How can an antibody hold a largely helical surface where acidic side chains lie among nonpolar and aromatic ones? Covering the nonpolar groups releases water, but burying a charge without a partner is costly. The target here is a DUF3077 domain-containing protein from an unclassified Pseudomonas, possibly just one domain of it.

Target sequence: MNNDLPMKSTSSNIFNVRPGLSPEDALTNASELLASAVSMGYHGAFELVGAQRDKALGILQLVEMAQMLVDQTLEKQFPAA

Starting antibody Fv: VH: QVQLQQPGTDLVKPGASVKLSCKASGYDFTKLDFHWVKQRPGQGLEWIGNINGNNGNTNQNEKFKNKATLTVDKSSSTAYMHLSSLTSEDSAVYYCAIRYRRALYWGQGTTLTVSS VL: DIVMTQSQKFMSTSVGDRVSVTCKASQNVGIQLAWYQQKPGQSPKALIYSTSLRVSGVPDRFTGSGSGTDFTLTISDVQSEDLTEYFCEQSLVWPVTFGGGTKLEIK

Structure prediction before any mutation:
Amino acid sequence: MNNDLPMKSTSSNIFNVRPGLSPEDALTNASELLASAVSMGYHGAFELVGAQRDKALGILQLVEMAQMLVDQTLEKQFPAA
Amino acid sequence: QVQLQQPGTDLVKPGASVKLSCKASGYDFTKLDFHWVKQRPGQGLEWIGNINGNNGNTNQNEKFKNKATLTVDKSSSTAYMHLSSLTSEDSAVYYCAIRYRRALYWGQGTTLTVSS
Amino acid sequence: DIVMTQSQKFMSTSVGDRVSVTCKASQNVGIQLAWYQQKPGQSPKALIYSTSLRVSGVPDRFTGSGSGTDFTLTISDVQSEDLTEYFCEQSLVWPVTFGGGTKLEIK
Repeated sequence: MNNDLPMKSTSSNIFNVRPGLSPEDALTNASELLASAVSMGYHGAFELVGAQRDKALGILQLVEMAQMLVDQTLEKQFPAA
Repeated sequence: QVQLQQPGTDLVKPGASVKLSCKASGYDFTKLDFHWVKQRPGQGLEWIGNINGNNGNTNQNEKFKNKATLTVDKSSSTAYMHLSSLTSEDSAVYYCAIRYRRALYWGQGTTLTVSS
Repeated sequence: DIVMTQSQKFMSTSVGDRVSVTCKASQNVGIQLAWYQQKPGQSPKALIYSTSLRVSGVPDRFTGSGSGTDFTLTISDVQSEDLTEYFCEQSLVWPVTFGGGTKLEIK
């Protein structure tokens, strides 16, 4: 009786670097997602006042810092010009 | 390196329509976000709209909603802007540009002259 | 629409000087601010994006700073080829809007 074959995963697409997704494509997509989140977030934050607005703007500053890091990496490793 | 190729000039009569072209090369067209900008002396730069090179989705400045129509043709790697009911107010340099890494990278521009 | 104001249309400077071009937004645009150079008869060239990131190949003498509503492009050690026009762009909200431009001229 031979049930000792290696356990096979049938969920090979849970988290992976998808075939054909280059580092440049991944970072470019991340940059665009971050830019979209920043735009939507500022729109929402401007409808708030006082401490709630301050908190929202603080969060958006962190997202913008992440966007700058992604964009700087793209510029260094995959120069546009 | 993306290159954007626009015809240098176009001359049209008032009341006519024109279709300005912007041919992209050196990058996957379906990943490009095309912007159109009008520049007249003394009027500065005016953003007309943008169009996604993959799916043709647009955002458009309300000021140009009834003047400009944006399209793309993937098979020719070309973005187009159709301007209708031309008047002398439409005489300008029209740039196509791509938004890449949060900046615009501009073509050479087409000088449109609407002449009576 | 977000109005982008460059209050100085013309600025006089000399080669070797340090000059600062300002841009004010009518409302907070976060860091979504770019600077362009445009020489007569040419299309704009990107210099700075995301407020302070230089496009590859742009000289170190160009620096961007600011956030929110007040932004500055600083040119240190001005060169003769820098004596041209500069404008800002916000891209946080539609429609994208541009400053009116600032032309640097020889003193």

All structures and binding effects described here come from computation, with none measured in a laboratory. Antibody residues are marked heavy or light and numbered sequentially along each chain, and unmarked residues belong to the target. Each variant is compared with the template, the best design so far.

What follows from swapping heavy tyrosine 105 to leucine and light serine 50 to alanine? The tyrosine grazes the target's Ala80, and the serine brushes Met68 and Asp71. Predicted binding is about the same, so the template stays. Heavy Leu105 has no lasting contact and light Ala50 still brushes Met68, suggesting that neither original side chain contributes much at this stage.

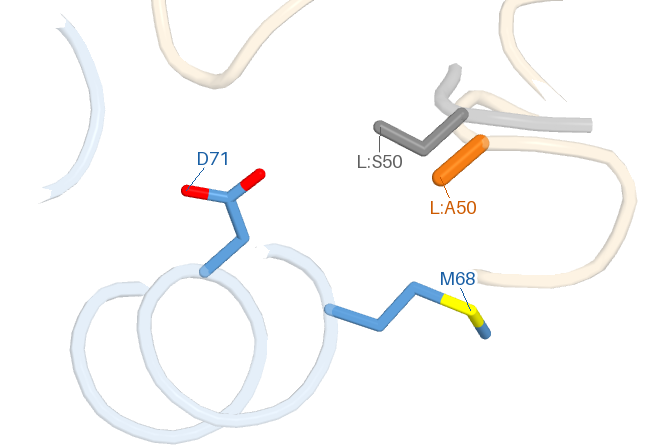
Light serine 50 to alanine near Met68 and Asp71, with the old side chain gray, the new one orange and target residues blue. The close-ups each come from a single predicted structure, whose polar contacts are dashed; the discussion ignores those that don't recur across predictions.

Light Gly30 just reaches Tyr42 and Glu64, while light Arg54 skims Glu75. What if light glycine 30 goes to glutamine and light arginine 54 to asparagine? The variant comes out far behind in the prediction and is dropped. It has no reliable placement on the target. Crowding at the former glycine or loss of positive charge near Glu75 could be responsible.

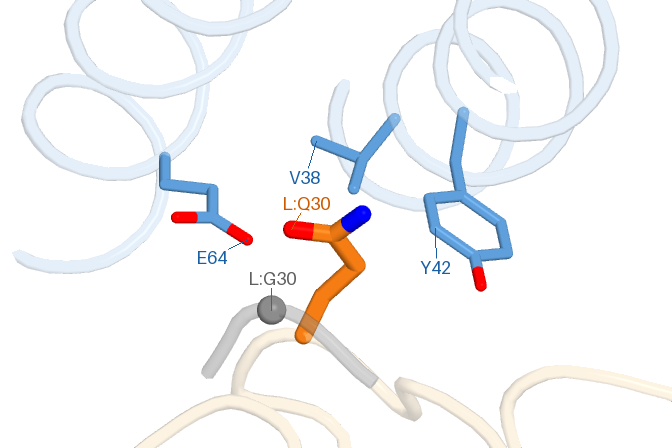
Light glycine 30 to glutamine, with Val38, Tyr42 and Glu64.

How does light leucine 53 to glutamate fare, given that the leucine rests against Met68 and Asp71? The modelled interaction gets weaker, and the leucine stays. The binding geometry becomes uncertain, plausibly because a carboxylate covers methionine poorly and repels the neighboring aspartate.

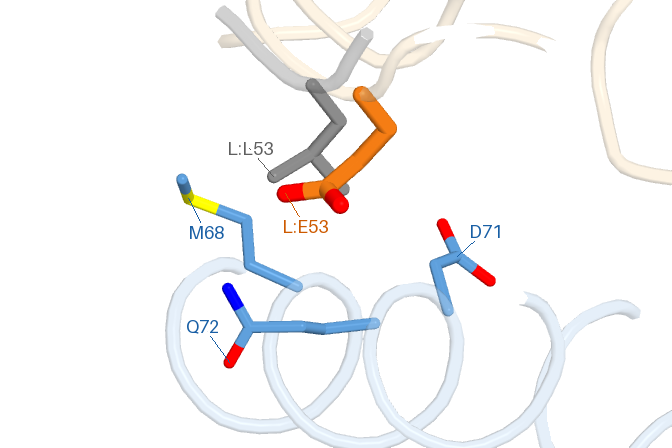
Light leucine 53 to glutamate, with Met68, Asp71 and Gln72.

Light Ile31 lies against Glu64 and Met68, and its backbone hydrogen-bonds to Glu64. What does light isoleucine 31 to serine do? The prediction is essentially level, leaving the template unchanged. Serine keeps the backbone bond and adds a side-chain bond to Glu64, which may offset the lost nonpolar contact.

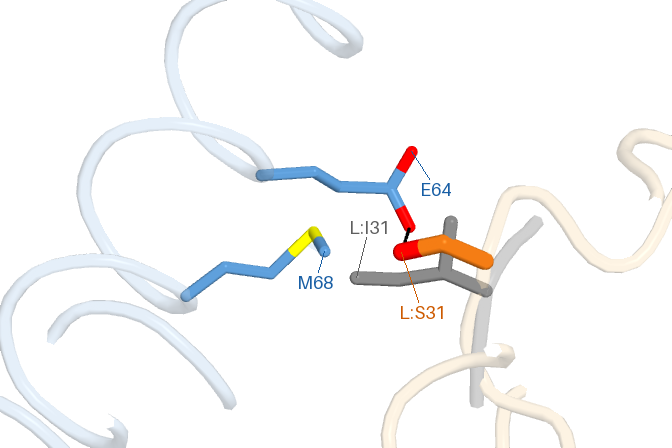
Light isoleucine 31 to serine, with Glu64 and Met68.

Heavy Arg102 forms a salt bridge with Glu32 and leans on Ala35, while light Val93 has no consistent partner. What comes of heavy arginine 102 to glycine together with light valine 93 to methionine? The pair is predicted to boost binding and becomes the template. Glycine gives up the arginine's contacts, but methionine reaches Tyr42, His43 and Phe46, and light Gln32 gains contacts with Val38 and Glu64. A flexible, nonpolar side chain suits those rings, although the two swaps are not tested separately.

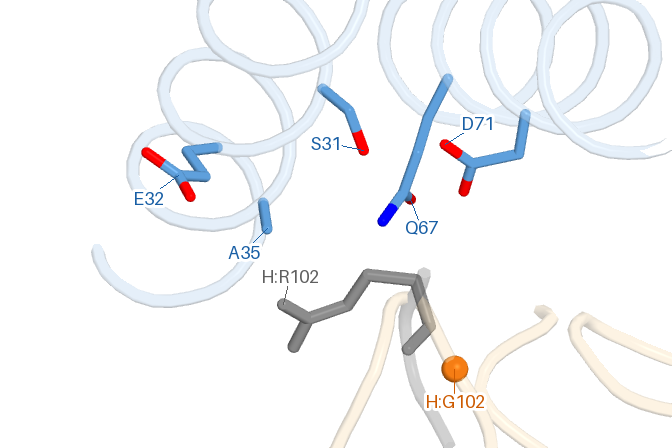
Heavy arginine 102 to glycine, with Ser31, Glu32, Ala35, Gln67 and Asp71.

Light Asn28 sits against Phe46. What is the effect of light asparagine 28 to phenylalanine? Predicted binding is much weaker, and the swap is discarded. No dependable arrangement of the complex emerges. Aromatic rings often pair well, but this one may be too bulky for the position.

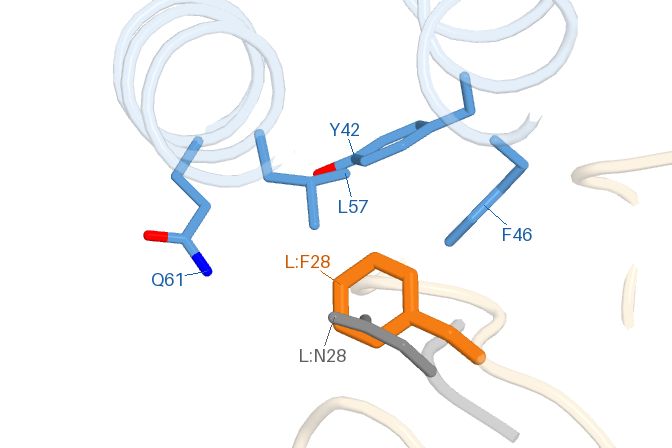
Light asparagine 28 to phenylalanine, with Tyr42, Phe46, Leu57 and Gln61.

What about combining heavy arginine 101 to lysine, light tyrosine 49 to leucine, light serine 50 to threonine and light leucine 92 to isoleucine? The arginine touches Asp71 and Leu74 and forms a salt bridge with Glu75. The tyrosine lies against Asp71 and Glu75, hydrogen-bonding to the latter, the serine grazes Met68 and Asp71, and the leucine meets Val38 and Tyr42. The modelled interaction gets far weaker, so none is kept. With the complex poorly defined, no single cause stands out, though lysine offers fewer hydrogen bonds than arginine and leucine lacks tyrosine's hydroxyl.

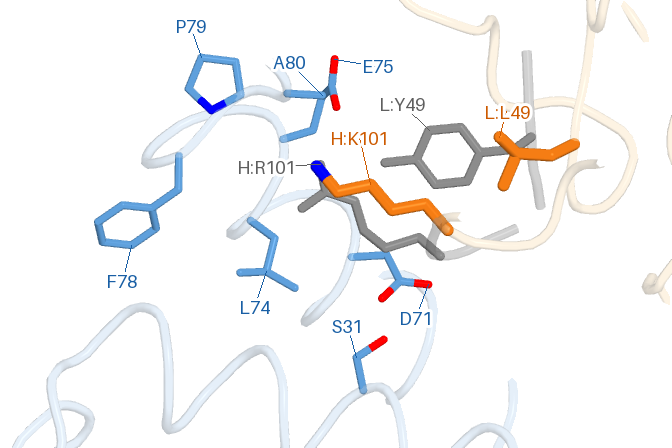
Heavy arginine 101 to lysine and light tyrosine 49 to leucine, with Ser31, Asp71, Leu74, Glu75, Phe78, Pro79 and Ala80.

What if heavy arginine 101 to lysine is paired instead with light leucine 53 to phenylalanine? The arginine has the same partners, and the leucine covers Met68, Asp71 and Gln72. This variant falls far behind in the prediction and is set aside, again without a trustworthy placement. The shared lysine suggests that charge alone cannot replace arginine, but the larger ring could also be at fault.

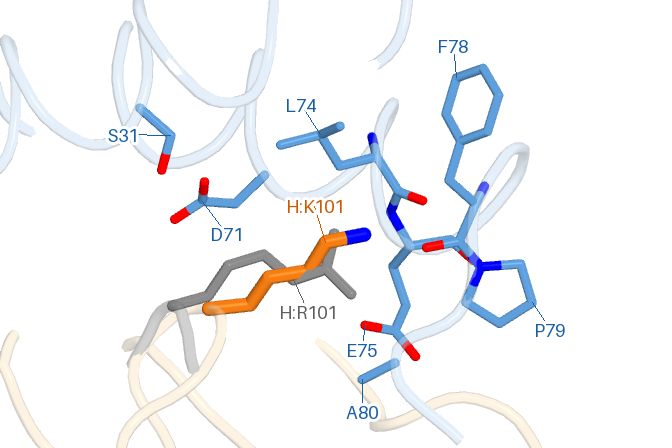
Heavy arginine 101 to lysine, laid onto the earlier design's pose, with Ser31, Asp71, Leu74, Glu75, Phe78, Pro79 and Ala80.

Light Gly30 skims Tyr42 and Glu64, and the backbone of light Ser56 hydrogen-bonds to Glu75. How do light glycine 30 to arginine and light serine 56 to methionine perform? They are predicted to diminish binding sharply, and the template stands. Where the antibody sits is unclear. Both variants that enlarge light Gly30 fare poorly, hinting at limited room, but each carries a second swap.

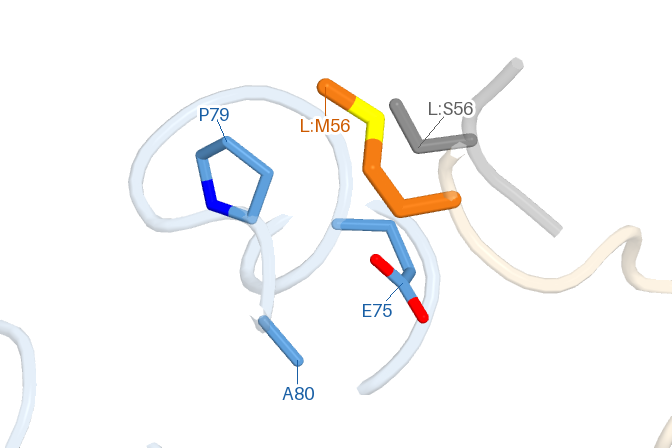
Light serine 56 to methionine, with Glu75, Pro79 and Ala80.

Heavy Ala103 makes no lasting contact. What happens with heavy alanine 103 to arginine? Predicted binding is stronger, making this the new template. The arginine forms a salt bridge with Glu75 and a hydrogen bond to the backbone of Ala80, so its reach and positive charge probably explain the gain. Heavy Tyr105 and light Val55 also settle against Ala81, and light Ser50 bonds to Asp71.

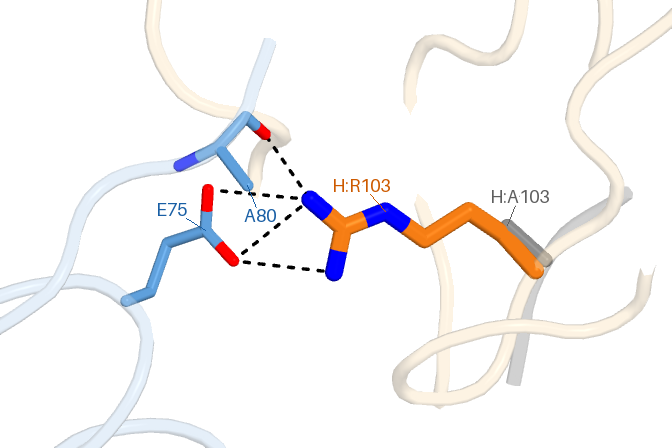
Heavy alanine 103 to arginine, with the old binder laid onto the new pose beside Glu75 and Ala80.

Does heavy asparagine 52 to glutamine matter, when the asparagine has no regular target partner? The modelled interaction hardly changes, and the swap is not adopted. The slightly longer amide finds no partner either.

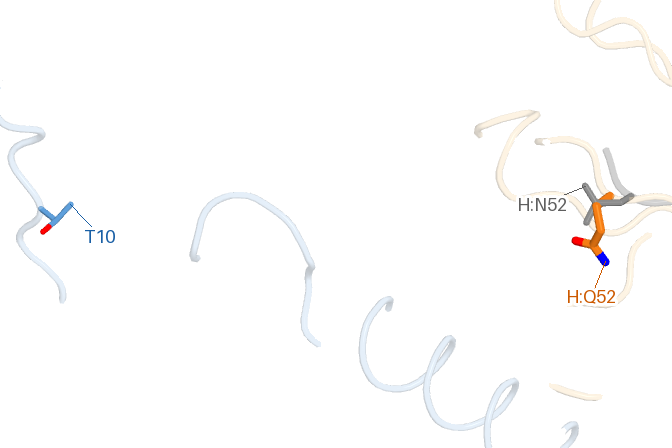
Heavy asparagine 52 to glutamine, with Thr10.

Heavy Arg101 now forms salt bridges with Glu24 and Glu75, bonds to the backbones of Leu74 and Phe78, and rests on Leu74. Light Val55 touches Ala81. Where do heavy arginine 101 to histidine and light valine 55 to isoleucine lead? The variant comes out behind in the prediction and is not kept. Histidine contacts Thr28, Asp71 and Leu74 and bonds to Ser31, while isoleucine only brushes Glu75. Shorter and mostly neutral, histidine makes neither salt bridge, a likely cost alongside the lost Ala81 contact.

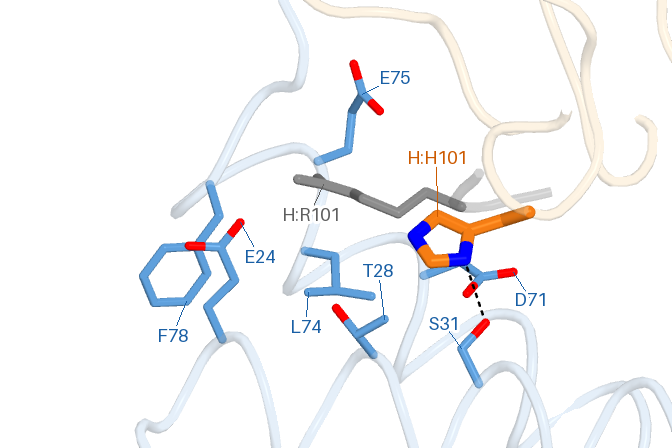
Heavy arginine 101 to histidine, with Glu24, Thr28, Ser31, Asp71, Leu74, Glu75 and Phe78.

What results from heavy glycine 53 to alanine, heavy asparagine 54 to glycine, heavy glycine 102 to arginine and light tryptophan 94 to proline? None of the old residues engages the target consistently. The modelled interaction gets stronger, and all four enter the template. Only the restored heavy Arg102 makes a contact, against Ala35, without its earlier salt bridge. The other swaps might alter loop shape, but the contacts do not settle where the gain comes from.

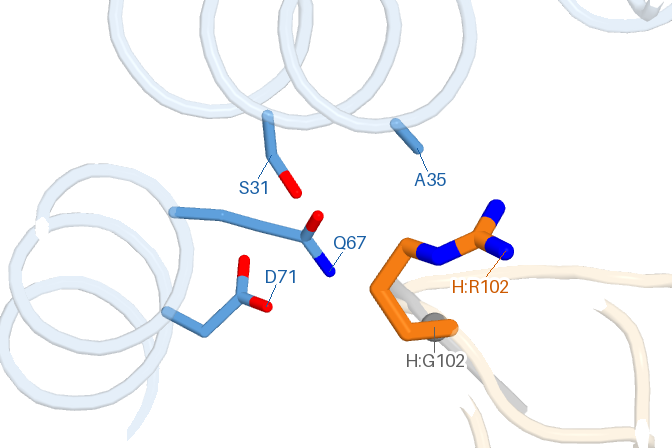
Heavy glycine 102 to arginine, with Ser31, Ala35, Gln67 and Asp71.

Heavy Arg101 pairs with Glu24, touches Leu74 and bonds to the Phe78 backbone, while light Leu53 covers Met68, Asp71 and Gln72. What do heavy arginine 101 to methionine and light leucine 53 to tryptophan bring? Predicted binding is far weaker, so the template holds. The antibody shifts, with methionine against Asp71 and Leu74 and tryptophan against Gln72 alone. Methionine cannot make arginine's polar bonds, and tryptophan may be too large to fit as leucine does.

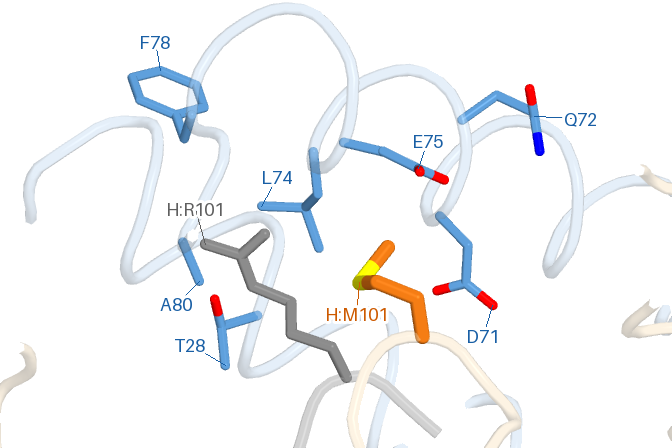
Heavy arginine 101 to methionine, with Thr28, Asp71, Gln72, Leu74, Glu75, Phe78 and Ala80.

Heavy Arg103 holds Glu75 and the Ala80 backbone, and light Met93 lies against His43 and Phe46. What if heavy arginine 103 returns to alanine and light methionine 93 to valine? The reversal is predicted to diminish binding greatly and is rejected. Neither shorter side chain keeps a stable contact. This supports the value of reach at the two ends of the site, without showing each one's share.

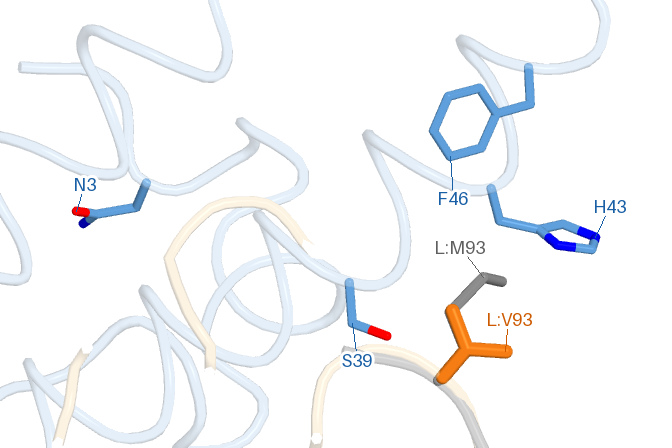
Light methionine 93 to valine, with Asn3, Ser39, His43 and Phe46.

Heavy Thr58 has no steady partner on the target. How does heavy threonine 58 to isoleucine compare? It comes out about even in the prediction, and threonine stays. Isoleucine makes no contact either, so its added nonpolar surface apparently has nothing to cover.

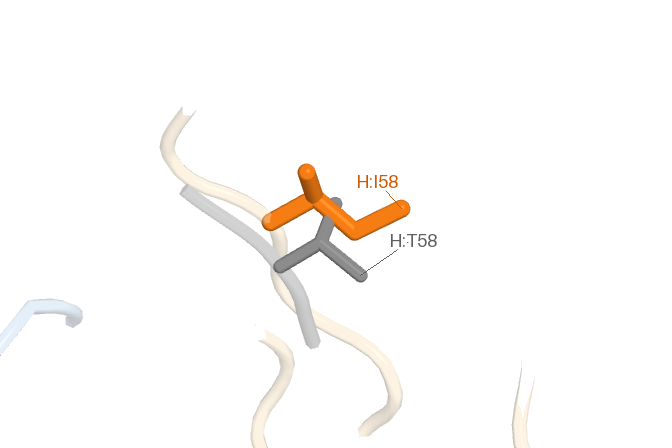
Heavy threonine 58 to isoleucine, with no target residue close enough to draw.

The best design overall is therefore the template carrying heavy Ala53, heavy Gly54, heavy Arg103, light Met93 and light Pro94, with heavy Arg102 restored. It comes out far ahead of the start in the prediction, with a confidently modelled interface.

Final sequence: VH: QVQLQQPGTDLVKPGASVKLSCKASGYDFTKLDFHWVKQRPGQGLEWIGNINAGNGNTNQNEKFKNKATLTVDKSSSTAYMHLSSLTSEDSAVYYCAIRYRRRLYWGQGTTLTVSS VL: DIVMTQSQKFMSTSVGDRVSVTCKASQNVGIQLAWYQQKPGQSPKALIYSTSLRVSGVPDRFTGSGSGTDFTLTISDVQSEDLTEYFCEQSLMPPVTFGGGTKLEIK

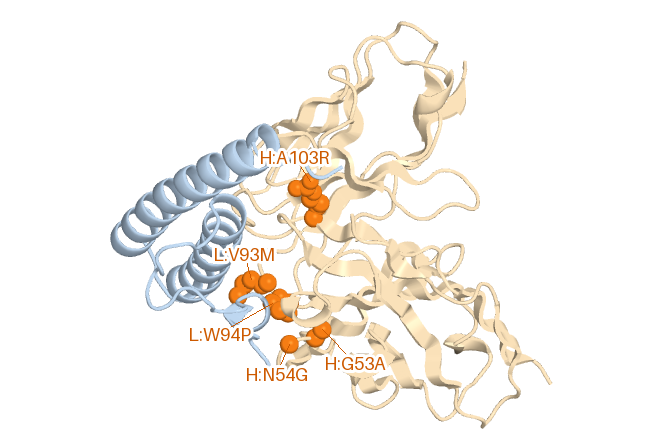
The final complex, with the target pale blue, the binder pale orange and side chains that differ from the start as orange spheres.

For this target, the predictions favor long, positive hydrogen-bond donors at the acidic end of the site. Heavy Arg101 reaches Glu24 and the Phe78 backbone, and heavy Arg103 reaches Glu75 and the Ala80 backbone. Light Tyr49, light Ser50 and light Ser56 add hydrogen bonds around Asp71 and Glu75, as light Gln32 does at Glu64 and Gln67. The nonpolar patches appear to suit moderately sized hydrophobic side chains: light Leu53 on Met68, light Leu92 on Val38 and Tyr42, and light Met93 on His43 and Phe46. Light position 31 accepts either isoleucine or serine.

The predictions argue against an acid at light 53 and a phenylalanine at light 28. Less certainly, since those swaps come with others, they also discourage replacing heavy Arg101, enlarging light Gly30 or putting an aromatic ring at light 53.